Side-chain replacements in a minibinder against a bacterial thioredoxin domain-containing protein

A tryptophan just ahead of the Cys-Gly-Tyr-Cys motif marks the site studied on this bacterial thioredoxin domain-containing protein. The binder was a helical miniprotein of 63 residues. All structures and outcomes were computed, with each verdict resting on a predicted interface and none on an experiment.

Target sequence: MNRPFAAVEPLRSQIDALPGPALIEFGAPWCGYCLAAQPLLEAALAAYPNLPHVKIEDGPGRRLGRSFQVKLWPTLIFIAQGQELARLVRPTTVDEIVQALRRFPGQV

Starting binder: QKVTRMQAIDIFQSFMELNLSDAQYDAVMEVMEKLMAGNVRVKTEADLRRMFSDAIAASPKNQ

Modelled complex:
Amino acid sequence: MNRPFAAVEPLRSQIDALPGPALIEFGAPWCGYCLAAQPLLEAALAAYPNLPHVKIEDGPGRRLGRSFQVKLWPTLIFIAQGQELARLVRPTTVDEIVQALRRFPGQV
Amino acid sequence: QKVTRMQAIDIFQSFMELNLSDAQYDAVMEVMEKLMAGNVRVKTEADLRRMFSDAIAASPKNQ
Repeated sequence: MNRPFAAVEPLRSQIDALPGPALIEFGAPWCGYCLAAQPLLEAALAAYPNLPHVKIEDGPGRRLGRSFQVKLWPTLIFIAQGQELARLVRPTTVDEIVQALRRFPGQV
Repeated sequence: QKVTRMQAIDIFQSFMELNLSDAQYDAVMEVMEKLMAGNVRVKTEADLRRMFSDAIAASPKNQ
């Protein structure tokens, strides 16, 4: 699912304060690698309908991606209770994303 | 040499892998946004690399 980018970029402290699992996706609307990842995400996330998925557009003055040391797009950050459990950079398979999702504690 | 959108993205992200300051990052990102919006045109890969390098050179390293 190619969901819209968040209208307002969250602060890093807001992300770290999320009480449970979340997927943070960094990218840009014009990035072909990001577009190619969307059907993979849709397939992998079909089993996780309740997982918060925050899609962040990077740009000038943007700091959230830099706080996660994001250098390539797309980058997927799998985080729970302020702890980064996994990250994927330019995933090319559904299985990569499924395996990262399994790092979350319990069912999401 | 024509620069395709995907070549431009690859070049841009090679500069992003450098250890850029916040100011250098913003400058490179602004070049890329202008390029994607059609506000700047480049004919060659070398010209684009020069634009990113110049943006970095004009920006403070320790920010």

Initially, binder helix 1 lay against target Trp30 to Tyr33, Leu72, Trp73 and Arg90. Helix 2 reached target Trp30, Trp73, the loop around Pro60, and the helical residues Arg63 and Arg66. Each step modified the working design, meaning the best so far, and was compared with it.

Step 1. Asp26Asn altered a helix 2 residue that lay against target Pro60, hydrogen-bonded to the Gly61 backbone and formed a salt bridge with Arg63. Predicted affinity fell sharply, and the replacement was discarded. The variant could not be placed on the target reliably. Asparagine is nearly the same shape but neutral, suggesting that the charge mattered.

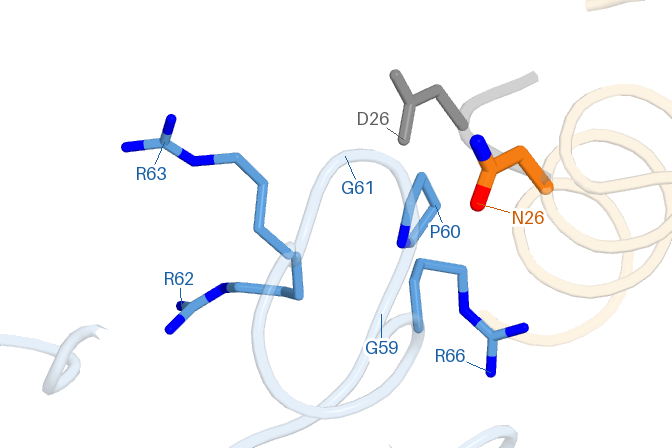
Asp26Asn near target Pro60, Gly61 and Arg63, with the old side chain gray, the new one orange and target residues blue. Throughout, dashed lines are the polar contacts of just the one model drawn; only those that persist from model to model count as bonds in the text.

Step 2. Tyr25Met exchanged the helix 2 ring resting on target Arg66 for a flexible chain. The modelled interface deteriorated, so tyrosine stayed. Methionine only grazed Arg66 and Lys71, and the backbone hydrogen bond from binder Leu20 to Arg66 disappeared. The tyrosine may have held the arginine in place for its other partners.

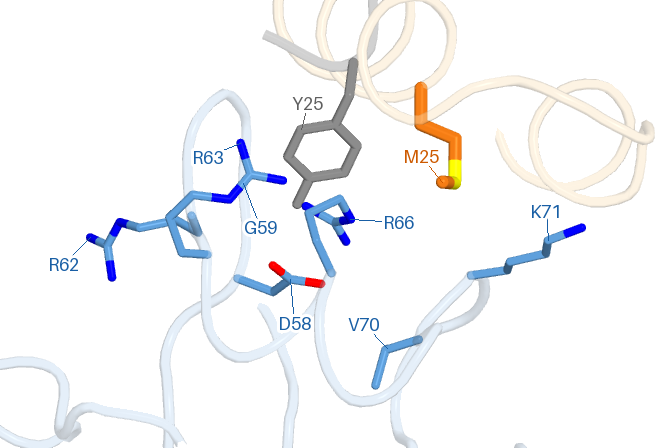
Tyr25Met with target Arg66 and Lys71.

Step 3. Ser53Ala, in helix 3, changed a residue with no persistent target contact. It was predicted to be harmless but offered no gain and was not adopted. Alanine likewise stayed clear of the target.

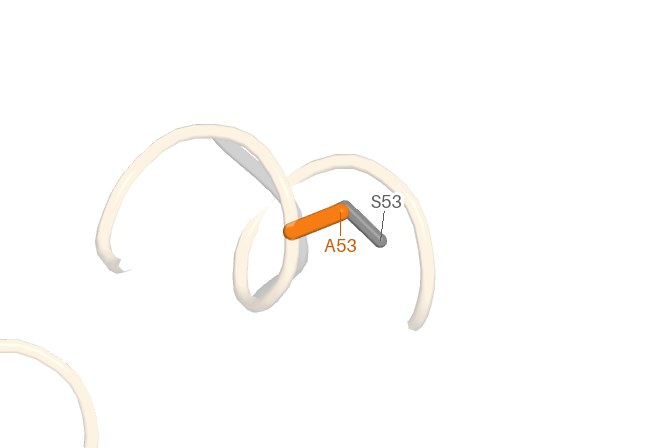
Ser53Ala, with no target residue near enough to draw.

Step 4. Tyr25Phe and Met29Gln were combined in helix 2, where the tyrosine had touched target Arg66 and the methionine Gly59, Pro60 and Trp73. The predicted effect was negative, and neither was kept. Phe25 lay against Lys71 instead, Gln29 missed Trp73, and binder Leu20 and Asp22 lost their polar links to Arg66. Either the missing hydroxyl or the more polar residue at 29 could have been responsible.

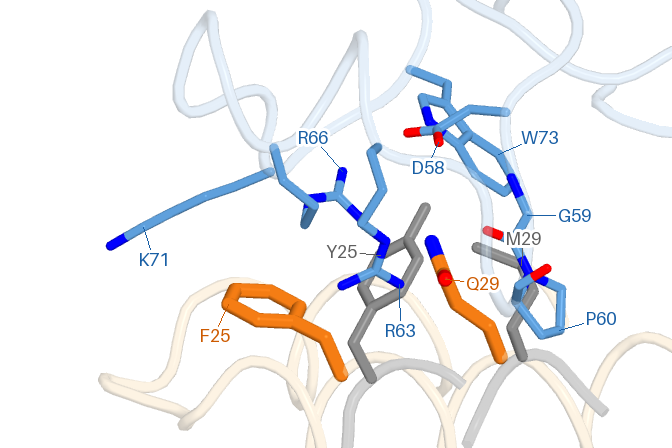
Tyr25Phe and Met29Gln with target Pro60, Arg66, Lys71 and Trp73.

Step 5. Asp22Pro replaced the residue early in helix 2 that formed salt bridges with target Arg63 and Arg66. The modelled interface deteriorated severely, and aspartate was retained. No dependable binding arrangement emerged, plausibly because proline could not pair with either arginine.

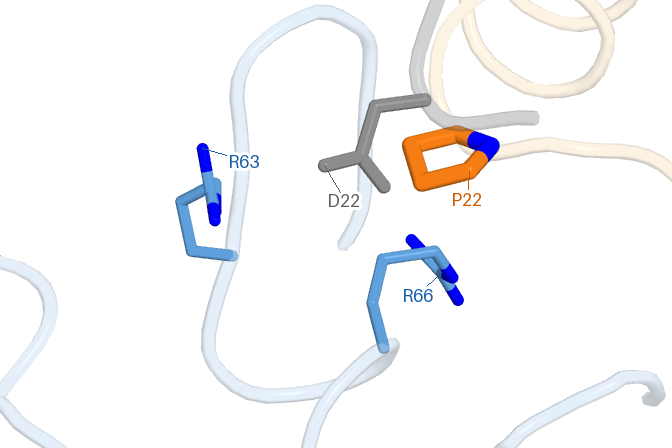
Asp22Pro beside target Arg63 and Arg66.

Step 6. Glu17Phe put an aromatic ring in helix 1, where glutamate had touched target Leu72. Predicted affinity rose, and the variant became the working design. Phe17 contacted both Leu72 and Lys71, while binder Met29 gained a contact with Asp58. A ring probably suited the leucine and the hydrocarbon stem of the lysine better than a carboxylate did.

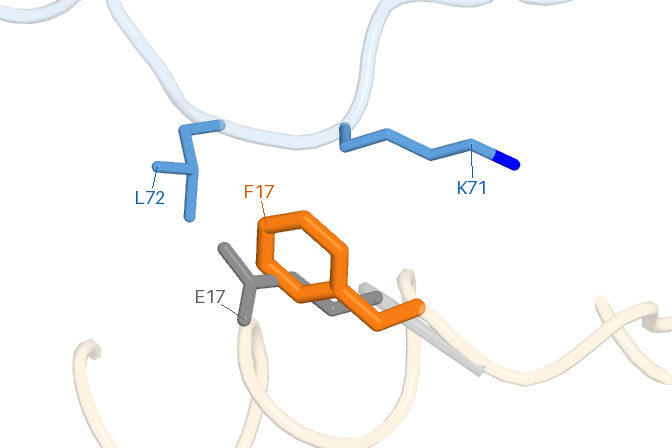
Glu17Phe beside target Lys71 and Leu72.

Step 7. Met29Val shortened the helix 2 side chain that now spanned target Asp58, Gly59, Pro60 and Trp73. This was predicted to be very harmful and was dropped. Valine reached only Pro60. Since glutamine had also missed Trp73, the position appeared to need both length and nonpolar character.

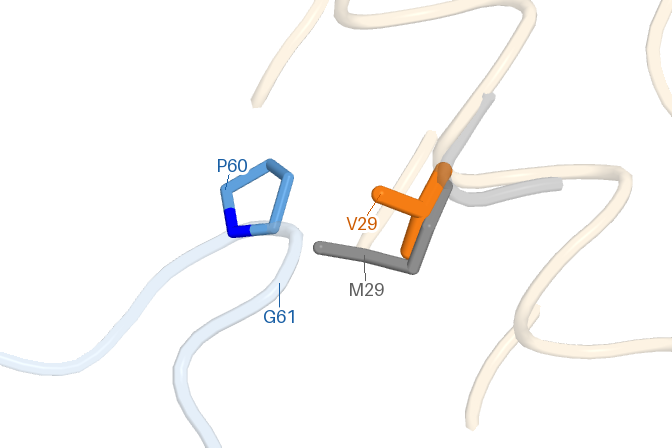
Met29Val with target Pro60 and Gly61.

Step 8. Asp26Tyr substituted a large ring for the helix 2 carboxylate that engaged target Pro60, Gly61 and Arg63. Predicted affinity decreased greatly, leaving the working design unchanged. The model found no convincing placement. Like asparagine, tyrosine lacked the charge, and its bulk may also have crowded the loop.

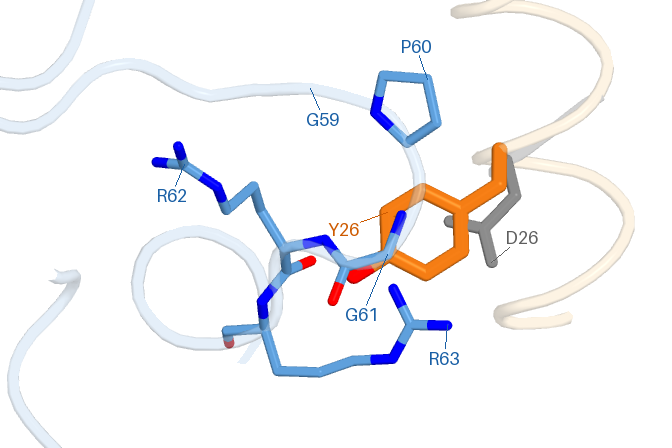
Asp26Tyr near target Pro60, Gly61 and Arg63.

Step 9. Phe17Leu and Tyr25Met removed two rings, one from target Lys71 and Leu72 and the other from Arg66. The pair had a negative predicted effect and was set aside. Leu17 touched only Leu72, Met25 again made marginal contact, and binder Ile9 lost Trp30 and Cys31. Tyr25Met had already been unfavorable alone, so the leucine's share remained uncertain.

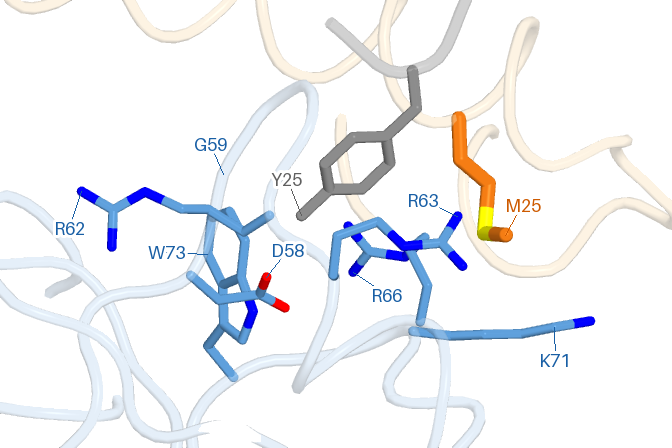
Tyr25Met with target Arg63, Arg66 and Lys71.

Step 10. Asp26Glu added one methylene to the helix 2 acid facing target Pro60, Gly61 and Arg63. A steep fall in predicted affinity ruled it out. Although the charge was preserved, no reliable complex was obtained. Together, the three replacements here implied that a carboxylate was needed at just the reach of aspartate.

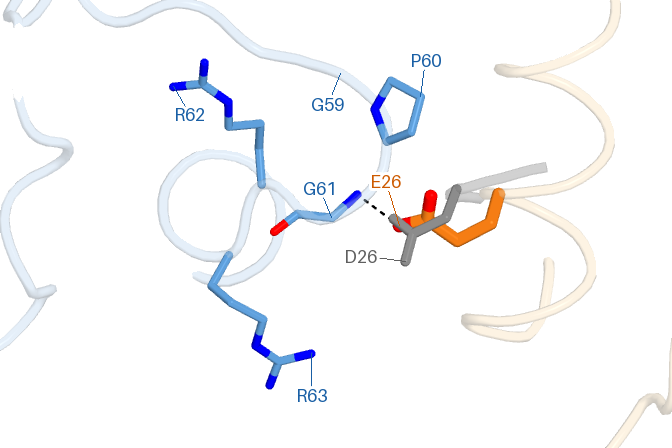
Asp26Glu near target Pro60, Gly61 and Arg63.

Step 11. Met16Phe changed a helix 1 residue that by then rested on target Lys71. The modelled interface improved, and the replacement was carried forward alongside Phe17. Phe16 kept that contact and added a backbone hydrogen bond with Lys71, while binder Tyr25 gained a hydrogen bond to Asp58. The stiffer side chain may have seated the helix more snugly against this loop.

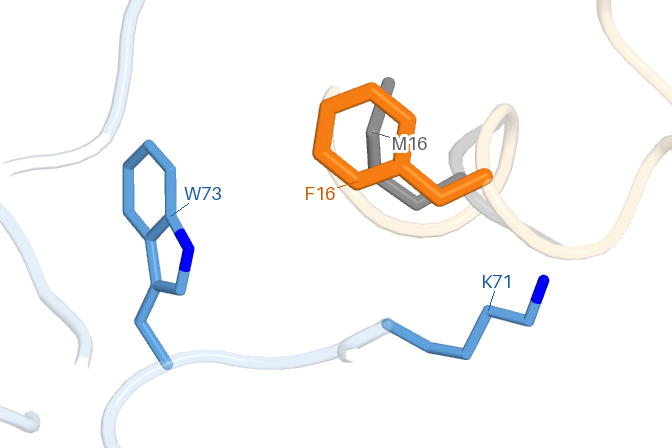
Met16Phe with target Lys71 and Trp73.

Step 12. Gln13Trp and Phe16Tyr were made together in helix 1. Gln13 had touched target Leu72 and Trp73 and hydrogen-bonded to Arg90 and the Trp73 backbone, while Phe16 had engaged Lys71. The predicted effect was strongly negative, and both were rejected. The binder's position became uncertain. Tryptophan probably could not reproduce the glutamine's hydrogen bonds, although the added hydroxyl at 16 may also have contributed.

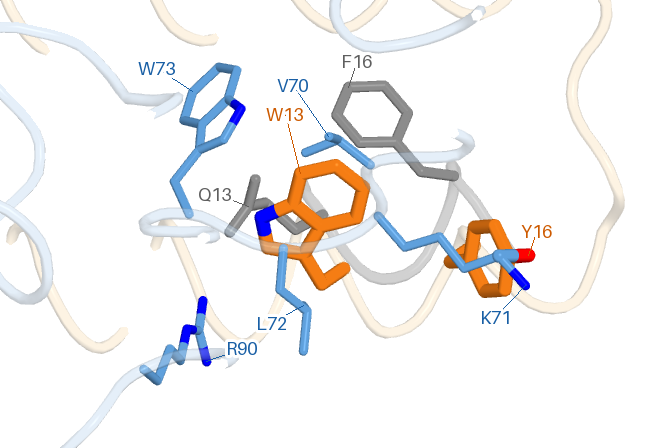
Gln13Trp and Phe16Tyr with target Lys71, Leu72, Trp73 and Arg90.

Step 13. Asp22Ser and Glu30Gln neutralized two helix 2 acids, the first paired with target Arg63 and Arg66 and the second lying on Pro60. Predicted affinity fell markedly, so both acids stayed. Neither new residue held a target contact, and the binder shifted, bringing its Phe12 and Phe16 onto Pro60 and taking Gln13 off Trp73. Loss of the salt bridges would fit the Asp22Pro result, but these two replacements were not tested separately.

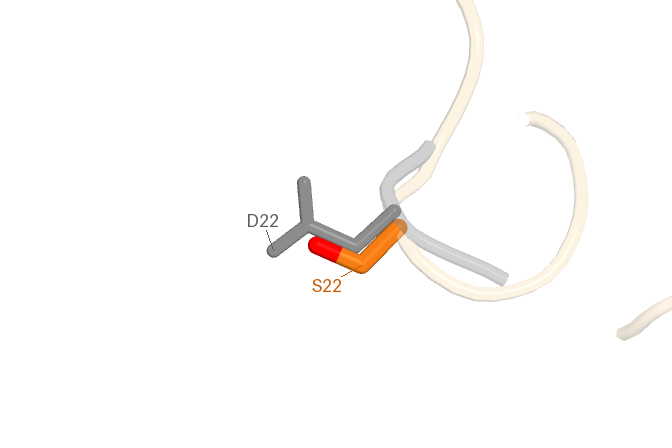
Asp22Ser, with no target residue within drawing range.

Step 14. Val31Leu enlarged a helix 2 residue that had no lasting contact with the target. Predicted affinity was essentially unchanged, and valine was kept. Leucine made no steady contact either, which probably explained the indifference.

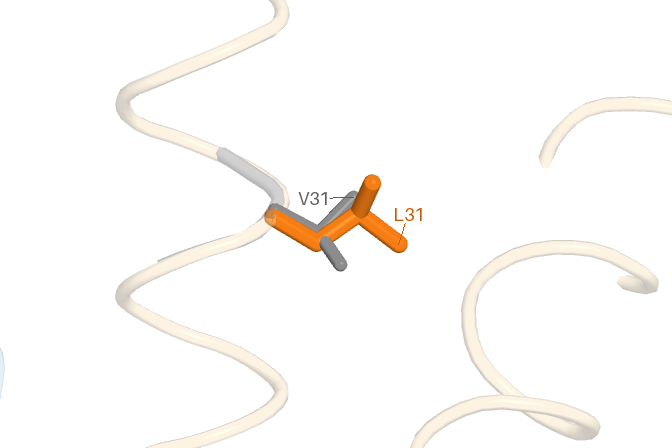
Val31Leu, with no target residue close enough to appear.

Step 15. Phe12Leu reduced a helix 1 side chain touching target Trp73, and Glu45Ala removed a helix 3 charge with no regular target partner. The combination was predicted to be helpful, and both entered the working design. Leu12 still touched Trp73, and Ala45 remained out of contact. Binder Phe16 gained Trp73 and Arg5 gained Trp30, while Tyr25 and Met29 lost Asp58. The smaller leucine may have made room for Phe16, but neither replacement could be credited alone.

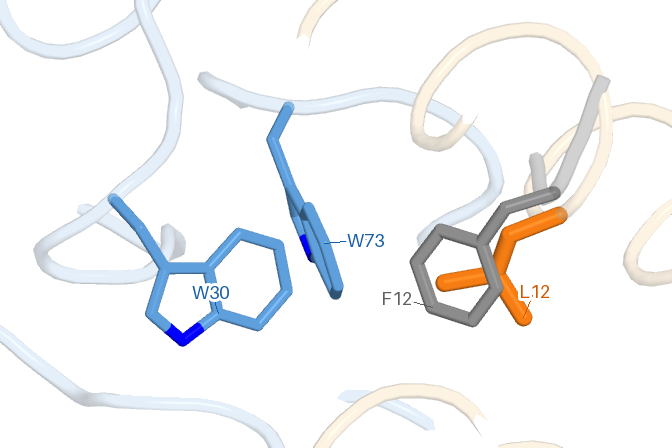
Phe12Leu with target Trp30 and Trp73.

Step 16. Tyr25Lys placed a positive charge in helix 2 where the ring had lain on target Arg66. The modelled interface deteriorated greatly, and the replacement was not taken up. Lys25 touched Gly61 instead, and the binder shifted, with its Leu12 and Phe15 meeting Pro60 and Gln13 leaving Trp73. Like methionine, lysine lacked the ring, and repulsion from the nearby arginines probably added to the cost.

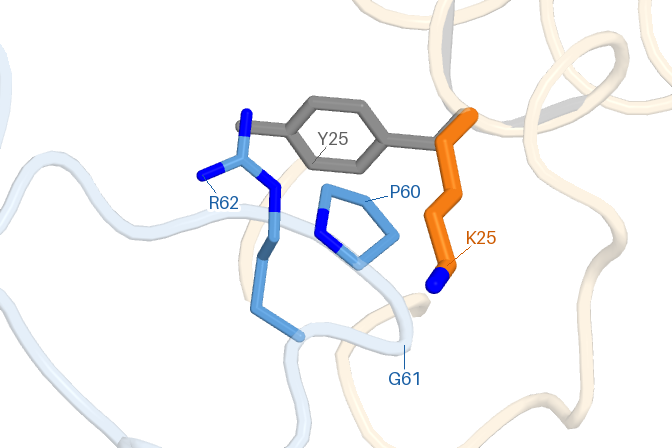
Tyr25Lys with target Pro60, Gly61 and Arg62.

The best design overall came from step 15 and carried Phe12Leu, Met16Phe, Glu17Phe and Glu45Ala. Its interface was modelled with confidence, and its predicted affinity was far above that of the starting binder.

Final binder: QKVTRMQAIDILQSFFFLNLSDAQYDAVMEVMEKLMAGNVRVKTAADLRRMFSDAIAASPKNQ

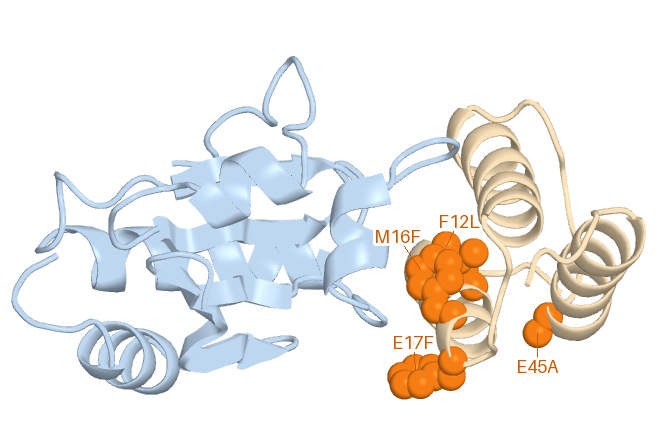
The final complex, with the target pale blue, the binder pale orange and side chains differing from the start as orange spheres.

For this target, the predictions favored an acidic face toward Arg63 and Arg66, with binder Asp22 bridging both and specifically aspartate at 26 meeting Arg63 and the Gly61 backbone. Between those acids they favored Tyr25 against Arg66, followed by the long, nonpolar Met29 reaching from Pro60 to Trp73. In helix 1 they favored phenylalanines at 16 and 17 along the target's Lys71 to Trp73 loop, beside a hydrogen-bonding Gln13. Leucine at 12 was favored in company with Ala45. Binder Met6, Ile9, Asp10, Met32 and Met36 covered the target's Trp30 to Tyr33 region but were never varied.

The predictions argued against removing the charge at binder position 22 or 26, lengthening Asp26, shortening Met29, putting a flexible or positive side chain at 25, and enlarging 13 and 16 together. Conservative replacements at 31 and 53, away from the target, made no appreciable predicted difference.